# Designing a minibinder against a Microbacteriaceae mRNA interferase

This site on a Microbacteriaceae mRNA interferase mixes greasy side chains with exposed backbone and charges of both signs. A binder has to cover the nonpolar surface while accommodating the polar groups around it. Every structure and binding outcome here is a computational prediction, with no measurement behind it.

Target sequence: MISRGDICWADLGPVIDHAPAKRRPVVVVQSDIFTHTSIGTIVVVAMSSKLGRARLRGTVFVPKSISGLERDSMVVPTEIITVDRSRMGQPVGRLPRPLLDELDAGLRLVLNL

Starting 63-residue minibinder: MKKVELTEEEENEIKILLYKLAAKEYEEDPDAFYEIYRFVKKSVTSDELYKFYEENKEEIEKL

This is the structural model for those sequences.
Amino acid sequence: MISRGDICWADLGPVIDHAPAKRRPVVVVQSDIFTHTSIGTIVVVAMSSKLGRARLRGTVFVPKSISGLERDSMVVPTEIITVDRSRMGQPVGRLPRPLLDELDAGLRLVLNL
Amino acid sequence: MKKVELTEEEENEIKILLYKLAAKEYEEDPDAFYEIYRFVKKSVTSDELYKFYEENKEEIEKL
Repeated sequence: MISRGDICWADLGPVIDHAPAKRRPVVVVQSDIFTHTSIGTIVVVAMSSKLGRARLRGTVFVPKSISGLERDSMVVPTEIITVDRSRMGQPVGRLPRPLLDELDAGLRLVLNL
Repeated sequence: MKKVELTEEEENEIKILLYKLAAKEYEEDPDAFYEIYRFVKKSVTSDELYKFYEENKEEIEKL
């Protein structure tokens, strides 16, 4: 069961340019009251192993010991993506509450809320 | 006691090293991780950031 704050692999690549699908880790930010329905899409925020992304306001550092990924990563709140549920893998990790709170702050900054 | 002014690139490099130092602490002391994390996220001068880096330099060099 996918829930808010979960870290999943997702296929984000475009289909129409003949490039291979790009598989990236993402953090689920969609509310559970939507995700725990038959809705076909999940709103996520992309993660990147390019730690230089720390320069961008609102990014969240997530060590590999927390994420379960192979490398330390940044959650990049400007990269909000709606992903078809069929393109989502099962959760491989989860953000602890303090880091999810930091991501929430980053999303409010990006979205001016 | 000179004031230190870091470039944006140098500040970012130090912040990443401090994050990695904090990540090393997480399993044994999650509170220490969050203390370093919050320090890096708050608005600090180049002097404050560099001083914190220097105080932890030996541990950083073991990463």

The binder engages through helices 1 and 2. Each design is made from, and compared with, the best so far, called the incumbent. Residues belong to the binder unless assigned to the target.

## Y19I/Y34V

Y19I/Y34V is expected to give a weaker binder. Y19 on helix 1 lies against target F61, and Y34 on helix 2 covers target P98 and L99. The smaller replacements probably cover less nonpolar surface, but the variant cannot be placed reliably on the target, so neither can be singled out.

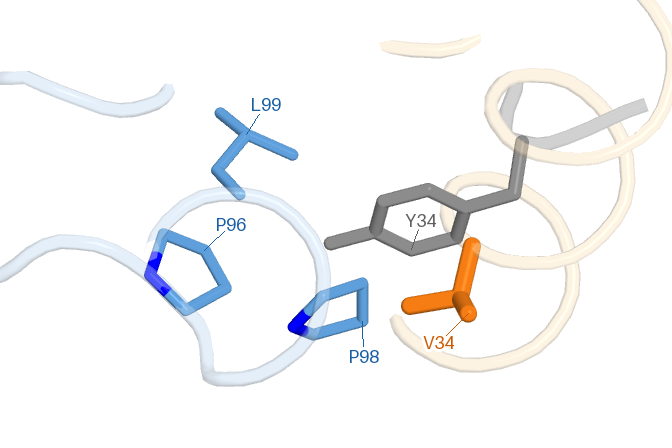
Y34V near target P96, P98 and L99, with the old side chain gray, the new one orange and target residues blue. Each close-up shows one of several predicted models, with close polar atoms joined by dashes; only those that persist from model to model count as bonds in the text.

## A23Y

The calculation disfavors A23Y. This helix 1 alanine sits against target P63, and tyrosine leaves the binding arrangement uncertain. A large ring may simply not fit here.

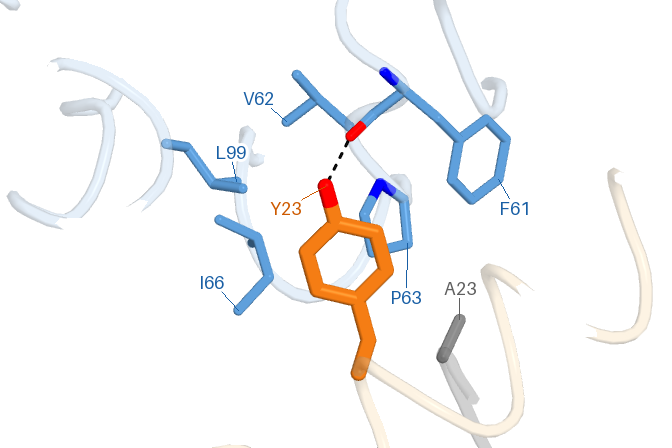
A23Y among target F61, V62, P63, I66 and L99.

## K15R/E25K

K15R/E25K is predicted to boost binding greatly. Neither helix 1 position had a consistent partner. R15 now grazes target A54 and R55, while K25 stays clear. Nearby, N12 gains a hydrogen bond to the target G52 backbone and contact with target A54. Helix 1 may be better seated, though the credit cannot be divided. This design becomes the incumbent.

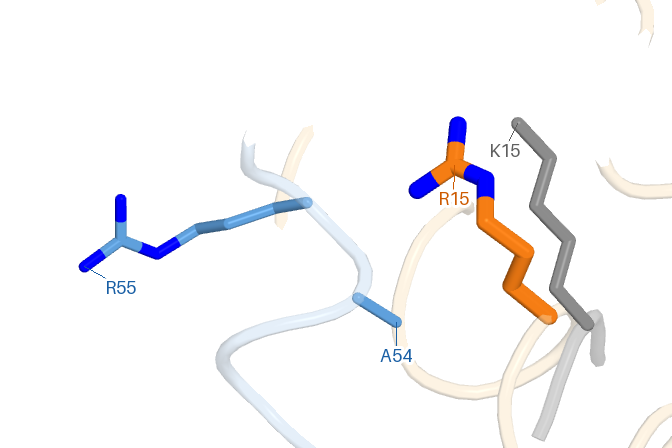
K15R beside target A54 and R55.

## E11D/Y37H

With E11D/Y37H, predicted binding is essentially unchanged. On helix 2, Y37 touches target F61, L99 and E102. Histidine keeps the first two and hydrogen-bonds to the target F61 backbone. On helix 1, D11 brushes target R55, and E8 forms a salt bridge with that arginine. Lost contacts, including those of A23 and F33 with target F61, may offset the gains. The incumbent stays.

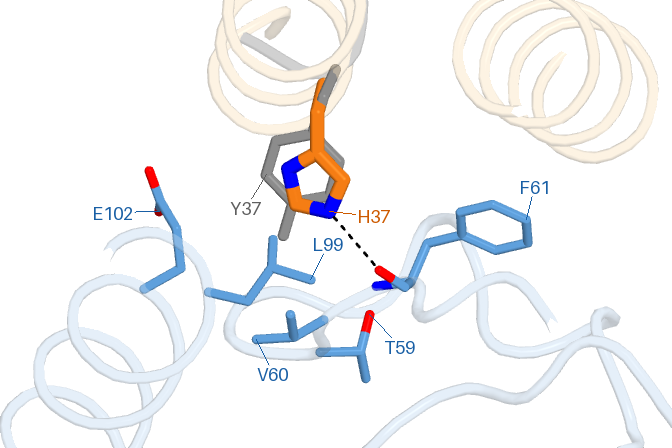
Y37H near target T59, V60, F61, L99 and E102.

## Y37E

Y37E is computed to be roughly neutral and is not kept. It gives up the ring's contacts and puts a negative charge near target E102, while K41 gains contact with that glutamate. The lysine might soften the repulsion, but the contacts do not really explain this tolerance.

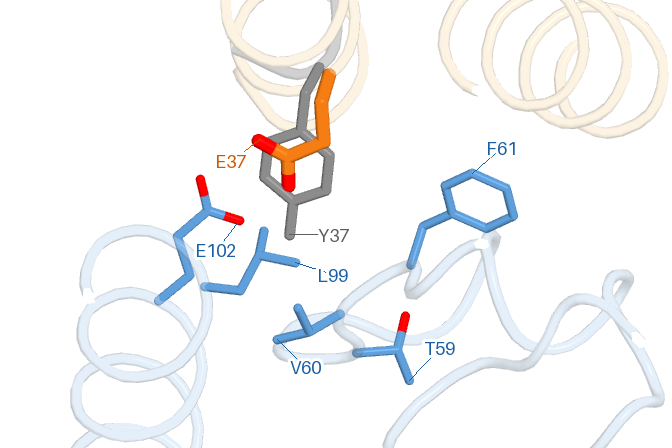
Y37E near target F61, L99 and E102.

## N12S/Y37H

The modelled interface is about as good with N12S/Y37H as without. Serine loses the hydrogen bonds from N12 to the target G52 and R55 backbone, and H37 again bonds to the target F61 backbone. E8 pairs with target R55, and K41 trades its hydrogen bond to target T59 for a salt bridge with target E102. These exchanges seem to cancel, and the incumbent stands.

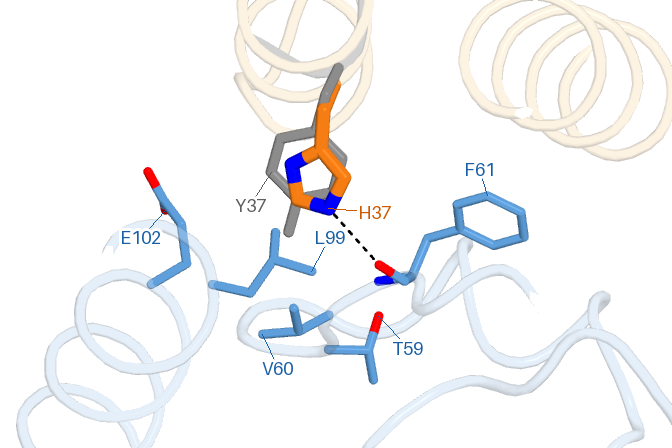
Y37H beside target T59, F61, L99 and E102.

## N12S/I16V

For N12S/I16V, the modelled interface deteriorates. S12 keeps the hydrogen bond to target G52 but loses the one to target R55. V16 touches target L51 as isoleucine did, while F33 loses contact with target F61. Shortening two helix 1 side chains together may loosen the fit in this background.

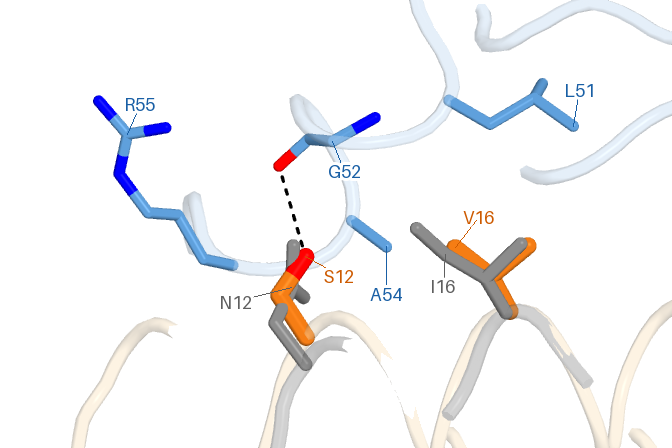
N12S and I16V near target L51, G52, A54 and R55.

## Y19I/Y26D/F33N/R38N

Y19I/Y26D/F33N/R38N is computed to be highly unfavorable, and no dependable complex emerges. Three aromatic rings disappear: Y19 from target A54 and F61, Y26 at the far end of helix 1 from target I66, and F33 on helix 2 from target F61, P63, I66 and L99. R38 had no regular partner. Stripping so much hydrophobic cover is the likely cause.

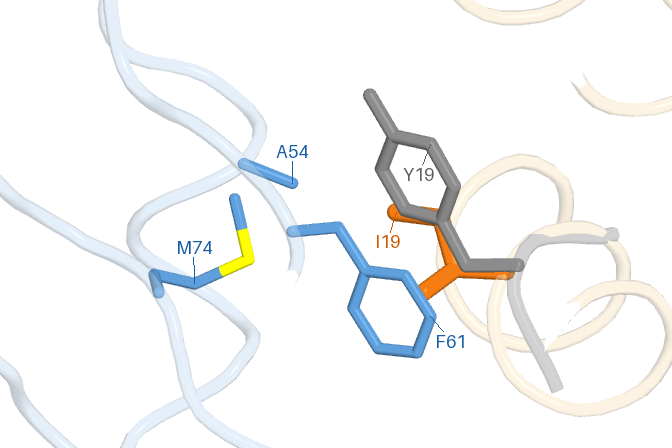
Y19I near target A54, F61 and M74, with the variant laid onto the earlier design's pose.

## R38S

R38S makes little difference to predicted binding and is set aside. Neither arginine nor serine holds a lasting target contact from this helix 2 position, which probably explains the indifference.

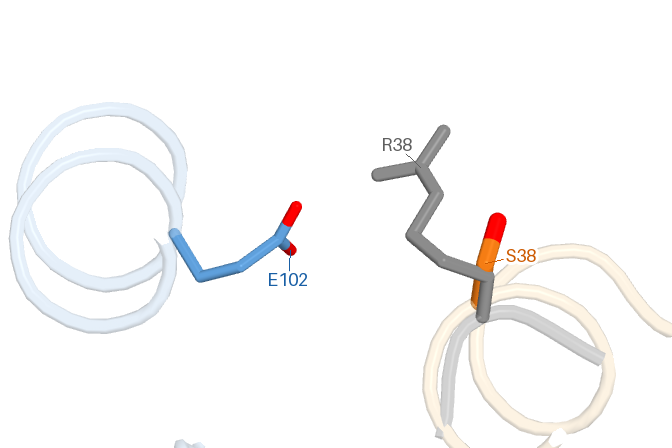
R38S with target E102.

## F33E/Y34W

F33E/Y34W is expected to make a much weaker binder, whose position on the target cannot be settled. Glutamate puts a charge where F33 met a hydrophobic cluster, and tryptophan adds bulk where Y34 covered target P98 and L99. Burying a charge is costly, although either mutation could contribute.

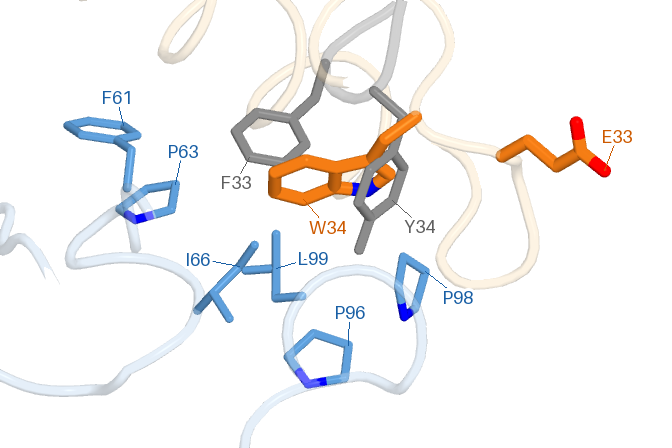
F33E and Y34W near target F61, P63, I66, P96, P98 and L99.

## E8D/E11D/N12S/Y37H

The modelled interface improves with E8D/E11D/N12S/Y37H. Where E8 only skimmed target R55, D8 rests against it in a salt bridge, with D11 lightly touching too. S12 retains just the hydrogen bond to target G52, and R15 settles against target A54 and R55. H37 bonds to the target F61 backbone, while K41 leaves target T59 for target E102.

Only E8D is new, the others having appeared in neutral pairs, but it is never tested alone. The shorter side chains may together fit better around target R55. All four pass into the new incumbent.

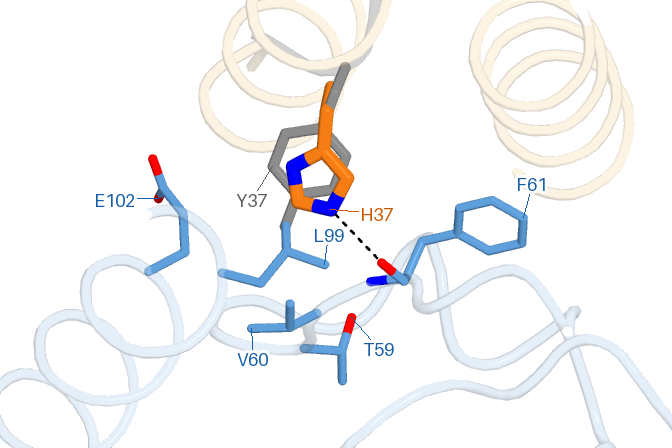
Y37H with target T59, V60, F61, L99 and E102.

## I16V/K42R

I16V/K42R is favored by the calculation and becomes the incumbent. V16 preserves the contact with target L51. Position 42 on helix 2, previously unengaged, now forms a salt bridge with target E102, and K41 hydrogen-bonds to that residue's backbone. These polar links plausibly help. Since I16V also appeared in a disfavored design, valine itself may offer no advantage.

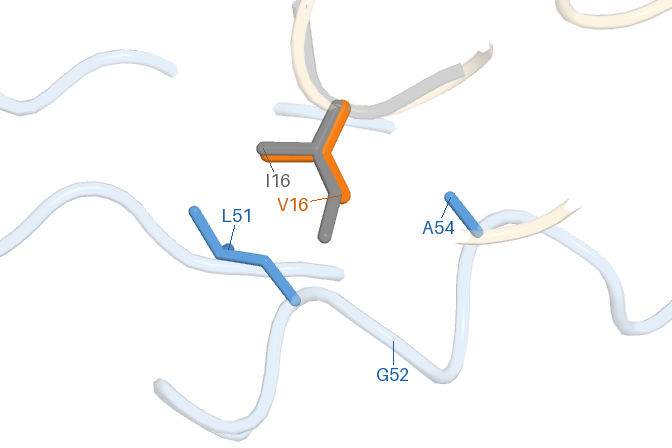
I16V near target L51, G52 and A54.

## R38P

R38P is predicted to diminish binding sharply. A faint contact with target E102 disappears, and S12 sits less snugly against target G52. Because serine was tolerated here, the likelier cause is proline disrupting helix 2: it lacks the amide hydrogen needed for helical hydrogen bonding.

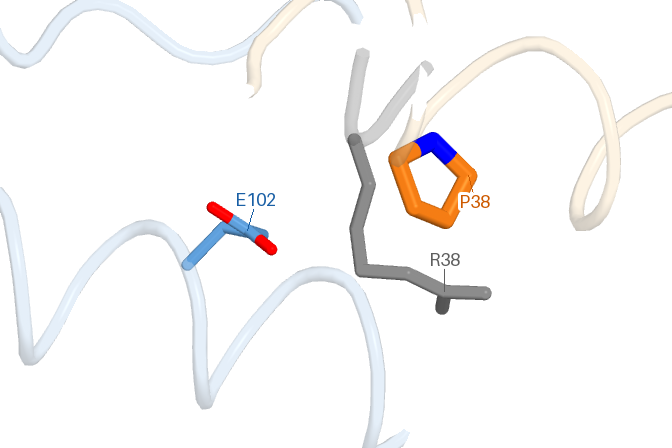
R38P with target E102.

## F39R

F39R is expected to yield a stronger binder. Neither side chain at this helix 2 position makes steady contact with the target. K41 regains its hydrogen bond to the target T59 backbone, while losing contact with target G58 and its hydrogen bond and salt bridge to target E102. The effect appears indirect, and the contacts leave it unexplained. This is the new incumbent.

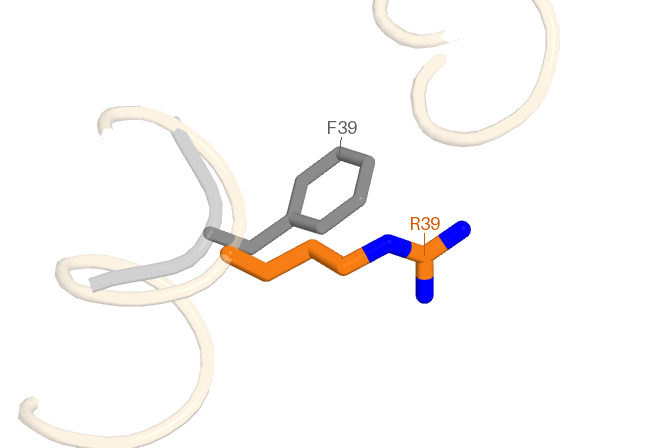
F39R, with no target residue close enough to be drawn.

## S12L/R15K/H37Y/K41R

With S12L/R15K/H37Y/K41R, the modelled interface deteriorates severely. L12 and Y37 touch more target residues but lose the backbone hydrogen bonds to target G52 and F61. K15 only grazes target A54, and the salt bridge from D8 to target R55 breaks. R41 keeps the bond to target T59 and pairs with target E102, apparently without making up for the losses.

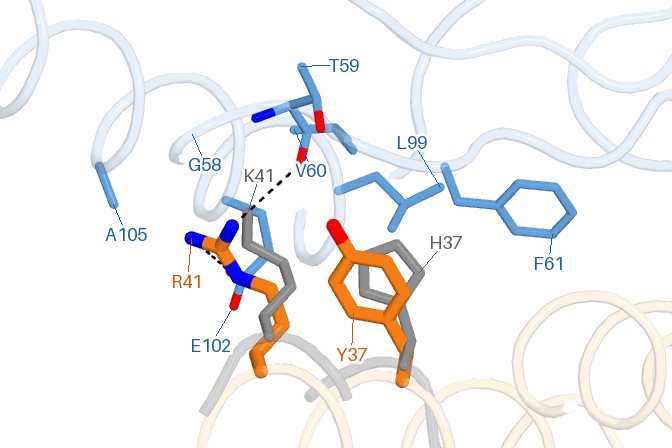
H37Y and K41R near target T59, F61, L99 and E102.

## D8N/D11E/K20E/F33M

The calculation strongly disfavors D8N/D11E/K20E/F33M and finds no trustworthy binding arrangement. D8N removes the charge paired with target R55, and D11E lengthens a marginal neighbor. K20E reverses a helix 1 charge that formed a salt bridge with target D72, while F33M replaces the central ring with a flexible chain. Several of these could share the blame.

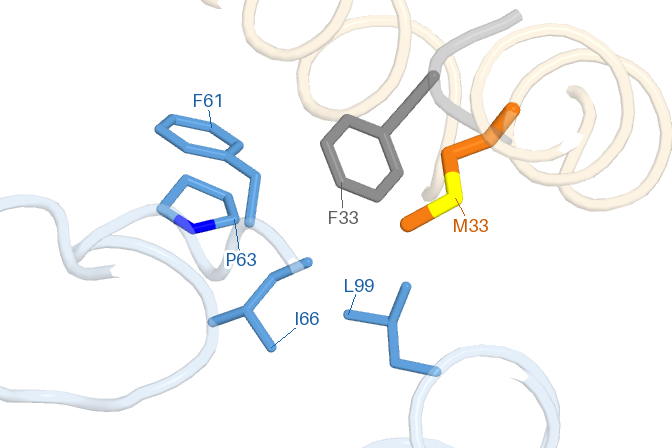
F33M among target F61, P63, I66 and L99.

## R38S

In this background, R38S again leaves predicted binding about level, and the incumbent is retained. Only a glancing contact with target E102 is lost, suggesting that this arginine contributes little.

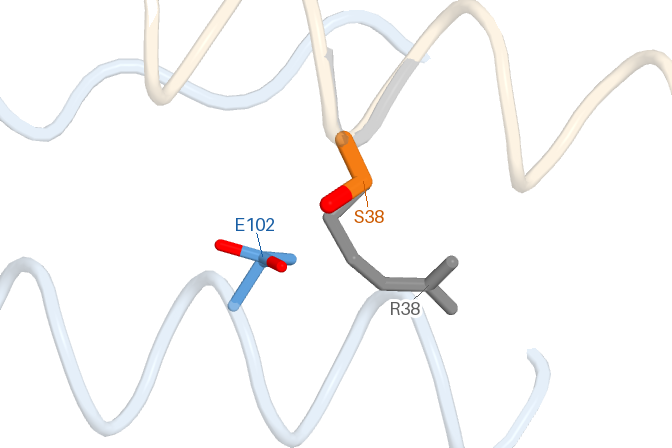
R38S and target E102.

## K20A/H37Y

K20A/H37Y is computed to be very unfavorable. Alanine removes the salt bridge to target D72, and tyrosine forfeits the hydrogen bond to target F61. F33 also loses contact with target L99, and K41 with target E102. Swapping tyrosine for histidine was neutral in earlier pairs, which points toward K20A, though neither mutation is isolated.

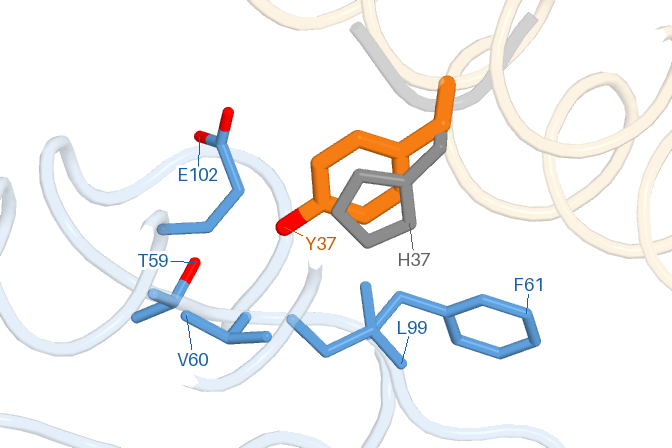
H37Y near target T59, V60, F61, L99 and E102.

## The final design

The best design is the incumbent established by F39R. It carries E8D/E11D/N12S/K15R/I16V/E25K/Y37H/F39R/K42R, has a confidently modelled interface and is expected to be a far stronger binder than the start.

Final sequence: MKKVELTDEEDSEIRVLLYKLAAKKYEEDPDAFYEIHRRVKRSVTSDELYKFYEENKEEIEKL

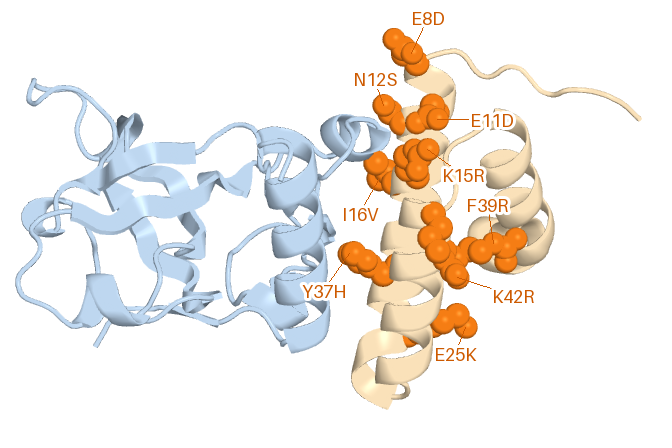
The final complex, with the target pale blue, the binder pale orange and side chains that differ from the start as orange spheres.

## What this target wants

The predictions favor aromatic side chains at binder positions 19, 26, 33 and 34, covering target F61, P63, I66, P98 and L99. They also favor a small residue at 23 and an aliphatic one at 16 against target L51.

Around this core, the preferred design pairs D8 with target R55 and K20 with target D72, and rests R15 against target A54. S12, H37 and K41 hydrogen-bond to the backbone of target G52, F61 and T59, although position 37 tolerated other residues. Arginine is favored at 39 without direct contact, and R42 came with a predicted gain, though its salt bridge is not among the final contacts.

The calculations argue against tyrosine at 23 and proline at 38. From combined mutations, they also caution against replacing the core aromatics or removing the charges at 8 and 20.